The target is the hydrogenase maturation protease from Cyanophyceae.

Target sequence: MFERSKILIIGYGNTLRGDDGVGYKIAEMIEQWNLDNITSIAVHQLTPDLADKIAQSDTVFFIDAIPIHDINTANIQIKTLSINEKINNLAHHNNPEQLLYLTAAIYQKFPIAYWILVPALNFNFSEEFSLITQNHVNLTLEKIKNMLSIK

Starting binder: DDEEEREEKDEYIEAVVKILAKEFGESEEDLYEMFEERGKDMDMDELPEFVLEVIKELHRERARRQ

A model of the two together, with the target as the first chain:
Amino acid sequence: MFERSKILIIGYGNTLRGDDGVGYKIAEMIEQWNLDNITSIAVHQLTPDLADKIAQSDTVFFIDAIPIHDINTANIQIKTLSINEKINNLAHHNNPEQLLYLTAAIYQKFPIAYWILVPALNFNFSEEFSLITQNHVNLTLEKIKNMLSIK
Amino acid sequence: DDEEEREEKDEYIEAVVKILAKEFGESEEDLYEMFEERGKDMDMDELPEFVLEVIKELHRERARRQ
Repeated sequence: MFERSKILIIGYGNTLRGDDGVGYKIAEMIEQWNLDNITSIAVHQLTPDLADKIAQSDTVFFIDAIPIHDINTANIQIKTLSINEKINNLAHHNNPEQLLYLTAAIYQKFPIAYWILVPALNFNFSEEFSLITQNHVNLTLEKIKNMLSIK
Repeated sequence: DDEEEREEKDEYIEAVVKILAKEFGESEEDLYEMFEERGKDMDMDELPEFVLEVIKELHRERARRQ
């Protein structure tokens, strides 16, 4: 009865470049929720070795920063990722679609996948987030809790 | 430029080799040598499709031996 969905959170970004570390930090905060059905991983970049953990999950969240230049229109974006039948030539770092294609090819697994894009304003050398990014961290955590029906 | 791309290619291949060796029970050394030989002229844009073809080959080999 209590076999709940296995949730994987992968937050990524460079924590030495200000708001670019927001995905990493959110994953660290979710890890501290200490929930049995949620595995949260903070990394600086997406790498192929993550594919086996993705394959073991029912749902995966990729949490990333997105640059903004208009503070007043900065919103958290949530995109559903899907695997098309054809692979495009995507040899870019930090590309969750490439990692999903690899996972499918190796393990023949197709978890539900979301890409959460958190607005990021400050990419200078800093370990501190801008005020607007700090507010978006809190909002992102609430959105994830709602999506996962935590409460 | 060329050295930076070569380092990126080497890191990508190393990571792929480790996960494939574990999943398919292959030697990391054998897989790495195969990627070096067959993919030596490929750039980063070409590698993902080549890796997918190698994965298909590995699946076929595993199915044949069962």

The structures and binding effects described here all come from computation, not measurement.

Trial 1 swaps the binder's Ile19 to Met and Asp45 to Ser, and computed binding drops sharply. Ile19, on helix 1, rests against the target's Pro48, Asp49, Ile106 and Tyr107, while Asp45 sits in a loop with no steady partner. The variant cannot be placed reliably on the target. A flexible methionine may fit this largely hydrophobic patch less well than a branched side chain, though the two swaps cannot be separated.

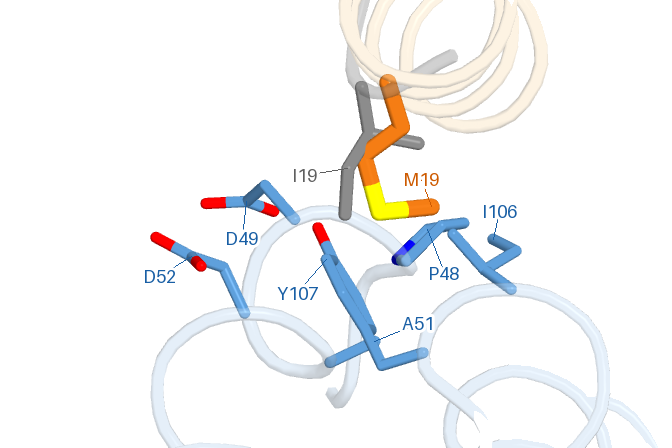
Ile19 to Met near the target's Pro48, Asp49, Ile106 and Tyr107, with the old side chain gray, the new one orange and target residues blue. Here and below, any dashes link polar atoms that lie close in one sampled model; the text counts only contacts that most of the models share.

Trial 2, again from the starting binder, changes Ile19 to Trp and Glu46 to Phe. Predicted affinity falls steeply, and no convincing complex emerges. Glu46, on helix 3, has no lasting hold on the target, so the likelier culprit is tryptophan's bulk in the space that isoleucine fills.

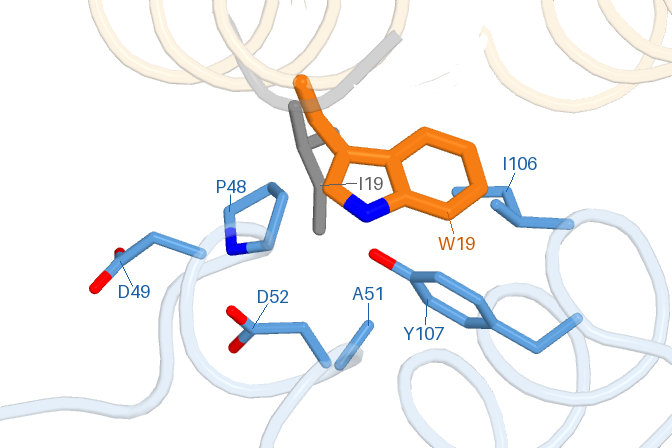
Ile19 to Trp, overlaid on the earlier pose, beside the target's Pro48, Asp49, Ile106 and Tyr107.

In trial 3, Tyr12 to Met with Phe24 to Ile is expected to hurt badly. Helix 1 gives up two aromatic rings, one lying against the target's Pro48 and the other just grazing its Ile106. The binder's placement becomes uncertain, and either loss could be responsible.

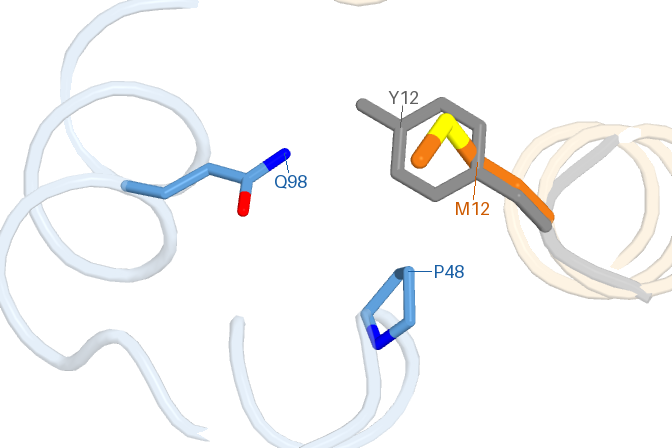
Tyr12 to Met, overlaid on the earlier pose, with the target's Pro48 and Gln98.

Trial 4 takes Tyr12 to Phe and Glu46 to Arg, leaving computed binding about level. Phenylalanine meets the target's Pro48 as tyrosine does, which suggests the hydroxyl is dispensable, and position 46 finds no steady partner with either charge. Neither swap is kept.

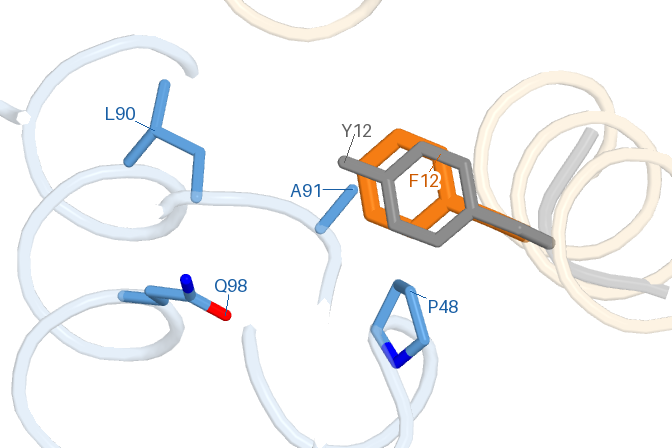
Tyr12 to Phe among the target's Pro48, Leu90, Ala91 and Gln98.

Trial 5 pairs Tyr12 to His with Leu52 to Ile and is predicted to diminish binding greatly. The original residues touch the target's Pro48 and Ile87, respectively, but the variant has no dependable pose. Histidine may be too polar a partner for proline, or the beta-branched isoleucine may sit poorly in helix 3.

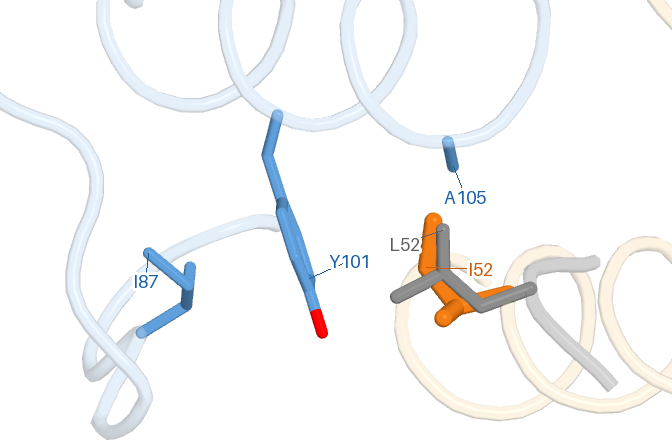
Leu52 to Ile near the target's Ile87, Tyr101 and Ala105.

With Ile55 to Tyr alone, in trial 6, predicted affinity plunges. Ile55 reaches from helix 3 onto the target's Ala105 and Ile106. With tyrosine there, the binder has no clear seat, probably because a long ring cannot fit where the helices meet.

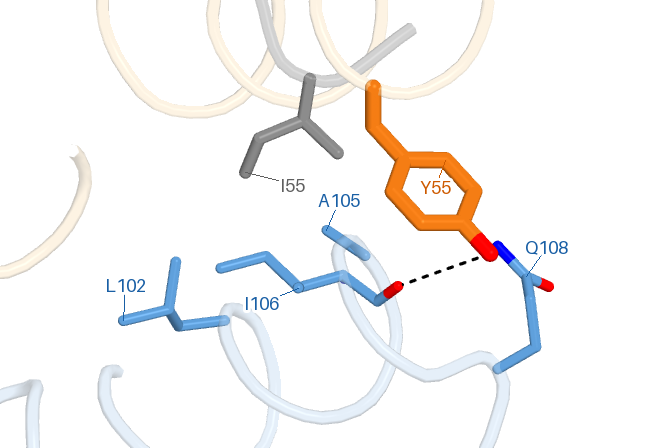
Ile55 to Tyr beside the target's Leu102, Ala105, Ile106 and Gln108.

Trial 7 swaps Glu23 to Arg, and computed binding goes up. Both side chains extend from helix 1 along the target's Ile106 and Tyr107, but arginine adds a hydrogen bond to the Ile106 backbone. It can donate to a carbonyl oxygen as glutamate cannot, a plausible source of the gain. This variant becomes the working design.

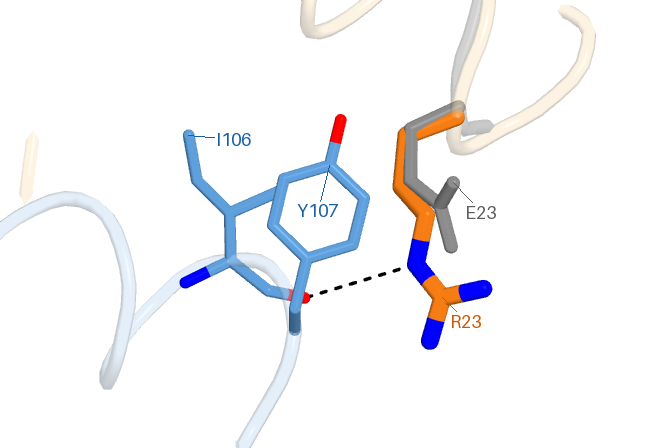
Glu23 to Arg with the target's Ile106 and Tyr107.

Trial 8 combines Ile19 to Gly with Val51 to Leu, and predicted affinity decreases sharply. In the working design, Ile19 contacts the target's Asp49, Ala51, Asp52 and Tyr107, whereas glycine only skims Ile106 and Tyr107. Leu51 on helix 3, like the valine it replaces, hardly reaches the target. The binder shifts, and its Val16 leaves the target's Pro48. Glycine likely leaves a gap and loosens helix 1.

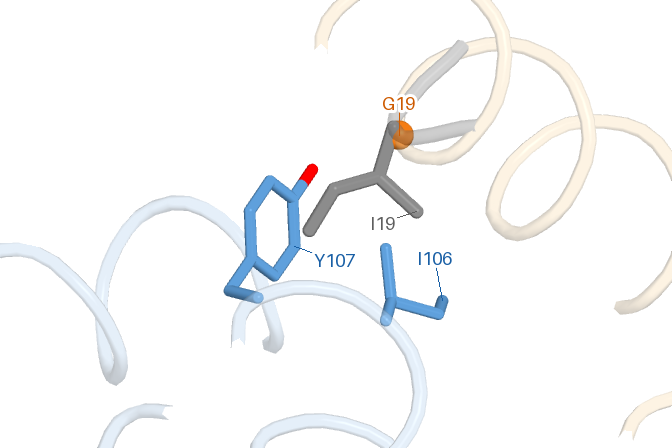
Ile19 to Gly, with the old binder overlaid on the new pose, near the target's Ile106 and Tyr107.

Glu49 to Ser and His59 to Met, in trial 9, are expected to hurt severely. Both lie on helix 3, but only His59 steadily engages the target, hydrogen bonding to the backbone of Ala105 and Ile106. Methionine's side chain cannot do this, which may be why no trustworthy complex forms.

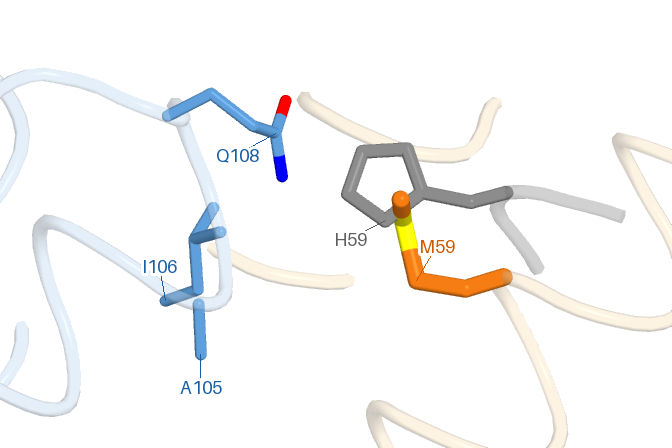
His59 to Met beside the target's Ala105, Ile106 and Gln108.

Trial 10 changes Ala15 to Ile and Asp45 to Tyr, with little effect on predicted affinity. Ile15 keeps alanine's contact with the target's Pro48 and adds Asp49, while Tyr45 firms up a glancing contact with the target's Ala91. However, the binder's Ile19 loses some packing and its Lys22 loses a salt bridge to the target's Asp52. Gains and losses may cancel, and the working design stands.

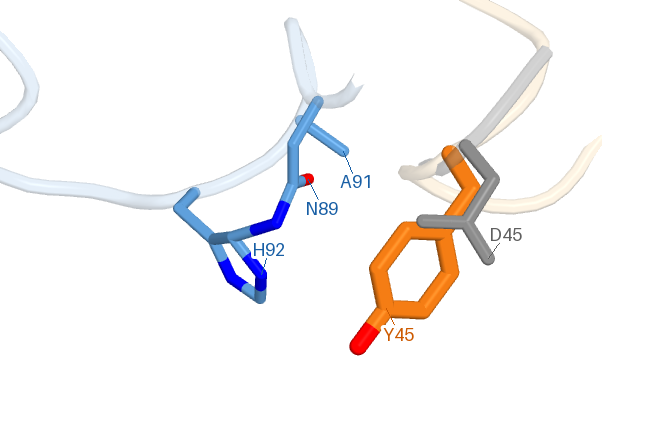
Asp45 to Tyr near the target's Asn89, Ala91 and His92.

Trial 11 takes Arg23 to Val, and computed binding goes far down. Valine still touches the target's Ile106 and Tyr107, but the backbone hydrogen bond is gone. Together with the glutamate result, this argues that position 23 benefits from a long hydrogen bond donor.

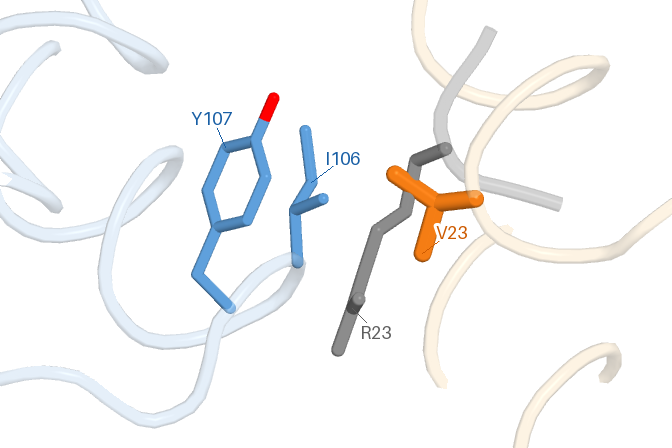
Arg23 to Val with the target's Ile106 and Tyr107.

In trial 12, Glu49 to Lys and Leu52 to Tyr leave predicted affinity essentially unchanged. Binder position 49 remains unengaged. Where Leu52 touches the target's Tyr101, tyrosine also reaches Leu90, Leu102 and Ala105 and hydrogen bonds to the Leu102 backbone. The contacts do not explain why this brings no benefit, and the pair is set aside.

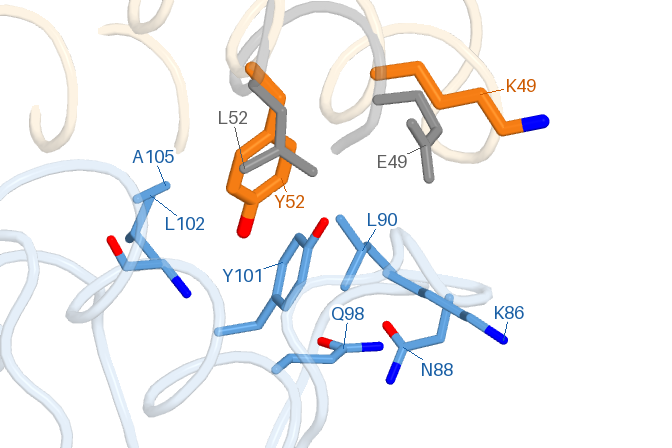
Leu52 to Tyr and Glu49 to Lys, with target residues including Leu90, Tyr101, Leu102 and Ala105.

Trial 13, Val16 to Leu with Ile19 to Val, is predicted to boost binding. Leu16 retains the contact with the target's Pro48 and stretches to its Leu102. Val19 stays on the target's Asp49 and Tyr107 but trades Ala51 and Asp52 for Ile106. One side chain grows as its neighbor a turn away shrinks, perhaps seating helix 1 well enough to outweigh the loss of the binder's Lys22 salt bridge. Both swaps join Arg23 in the working design.

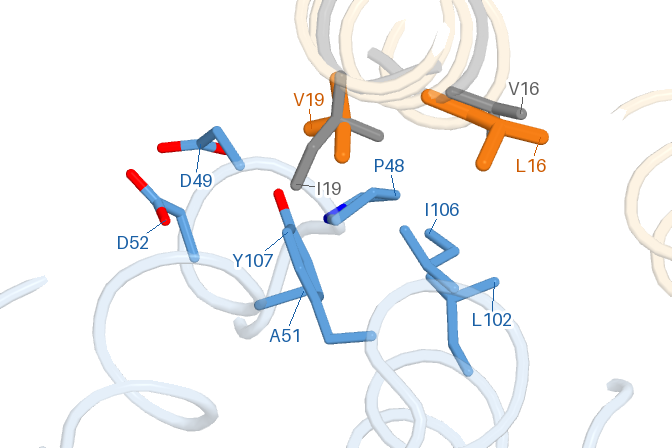
Val16 to Leu and Ile19 to Val near the target's Pro48, Asp49, Leu102, Ile106 and Tyr107.

Trial 14 returns Val19 to Ile and changes Ile55 to Gly, and computed binding falls a long way. Ile19 still meets the target's Ile106 and Tyr107, exchanging Asp49 for Pro48. Gly55, though, loses the target's Ile106 and merely brushes Ala105. Since earlier working designs tolerate Ile19, glycine is the stronger suspect.

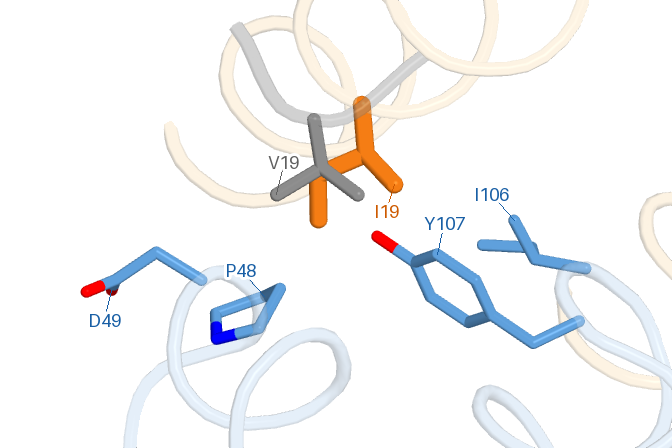
Val19 to Ile among the target's Pro48, Asp49, Ile106 and Tyr107.

Trial 15 swaps Leu16 to Gln, and predicted affinity decreases drastically. Leucine spans the target's Pro48 and Leu102, while the glutamine variant cannot be positioned with confidence. Both valine and leucine are accommodated here, so the likely cost is burying a polar amide against nonpolar side chains.

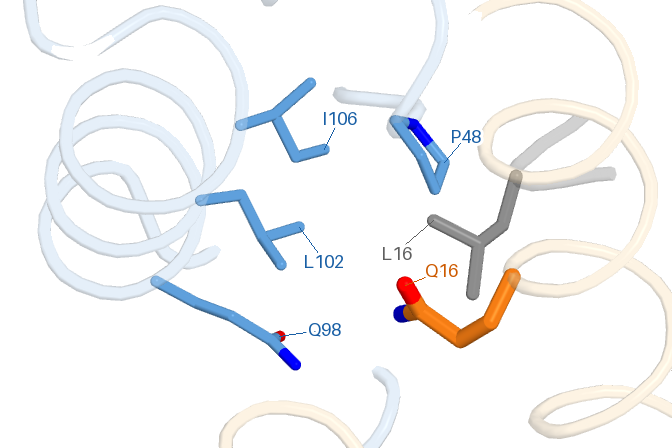
Leu16 to Gln near the target's Pro48, Gln98, Leu102 and Ile106.

In trial 16, Glu8 to Met with Leu52 to Tyr is expected to help. On helix 1, Met8 gives up glutamate's contact with the target's His93 and only grazes Ala91. Tyr52 lies on the target's Tyr101 and Leu102, where leucine meets Ile87, and the binder's His59 picks up the target's Gln108. Aromatic packing is an appealing explanation, but the same tyrosine swap is part of a neutral pair in trial 12, so it cannot take sole credit. The working design adopts both swaps.

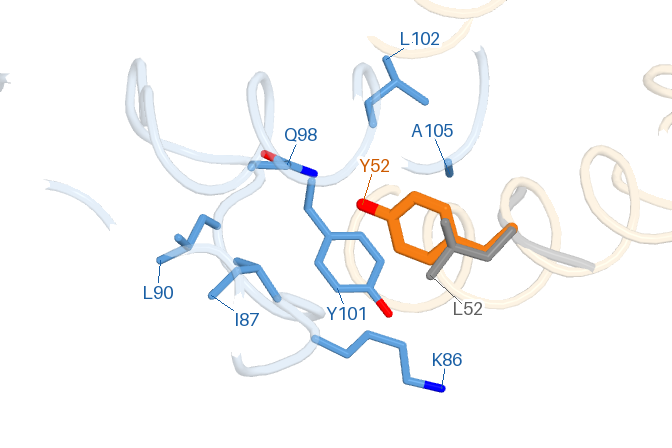
Leu52 to Tyr with target residues including Ile87, Tyr101 and Leu102.

Trial 17 changes Tyr52 to Pro and His59 to Ser, and computed binding goes down. Pro52 keeps the target's Tyr101 but loses Leu102, and Ser59 holds neither histidine's backbone hydrogen bonds nor its contact with Gln108. Proline may also distort helix 3. The binder shifts, bringing its Asp45 to the target's His92 and Gln98 and its Val51 to Leu102, apparently without making up the difference.

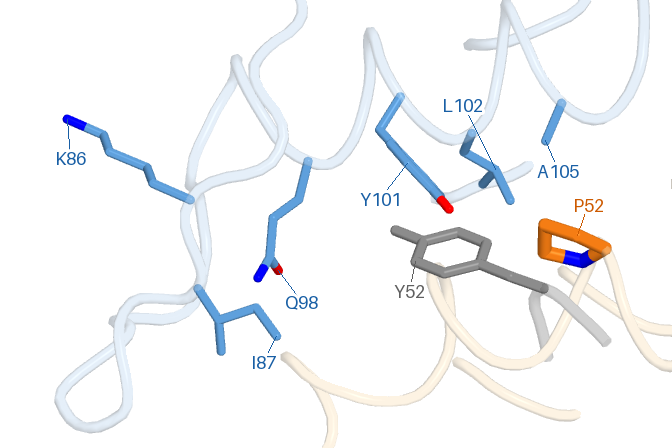
Tyr52 to Pro near the target's Ile87, Gln98, Tyr101 and Leu102.

The best design overall comes from trial 16, with predicted affinity far above the starting binder's. It carries Glu8 to Met, Val16 to Leu, Ile19 to Val, Glu23 to Arg and Leu52 to Tyr.

Final binder: DDEEEREMKDEYIEALVKVLAKRFGESEEDLYEMFEERGKDMDMDELPEFVYEVIKELHRERARRQ

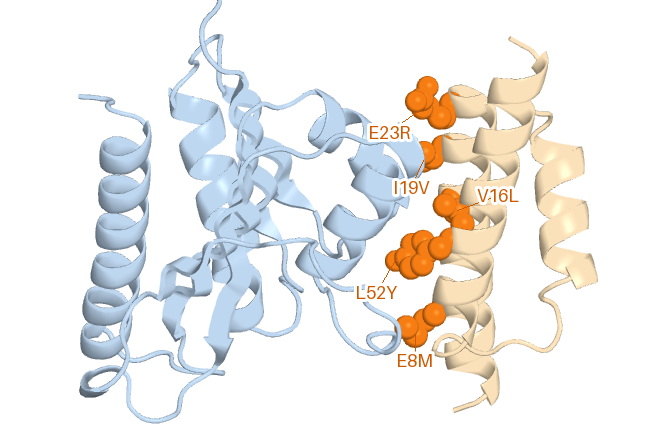
The final complex, with the target pale blue, the binder pale orange and side chains that differ from the start as orange spheres.

The predictions favor a binder that covers the target's Pro48 and its helical stretch from Tyr101 to Tyr107 with well-sized hydrophobic side chains. On helix 1, that means Tyr or Phe at 12, Ala or Ile at 15, Leu16 paired with Val19, and Leu20 against the target's Ile106. On helix 3, they favor a medium aliphatic residue such as Ile55 and, in the company of Met8, Tyr52. The binder's own Pro48, never varied, rests on the target's Asn88. Alongside this packing, the predictions favor donors that reach the target's backbone at Ala105 and Ile106, supplied by Arg23 and His59, with the cleaner evidence for arginine.

The clearest things to avoid are a polar residue like Gln at 16, a short nonpolar one at 23 and a bulky ring at 55. Paired swaps also count against glycine at 19 or 55, Met or Trp at 19, Met or His at 12, Ile or Pro at 52, and replacing His59.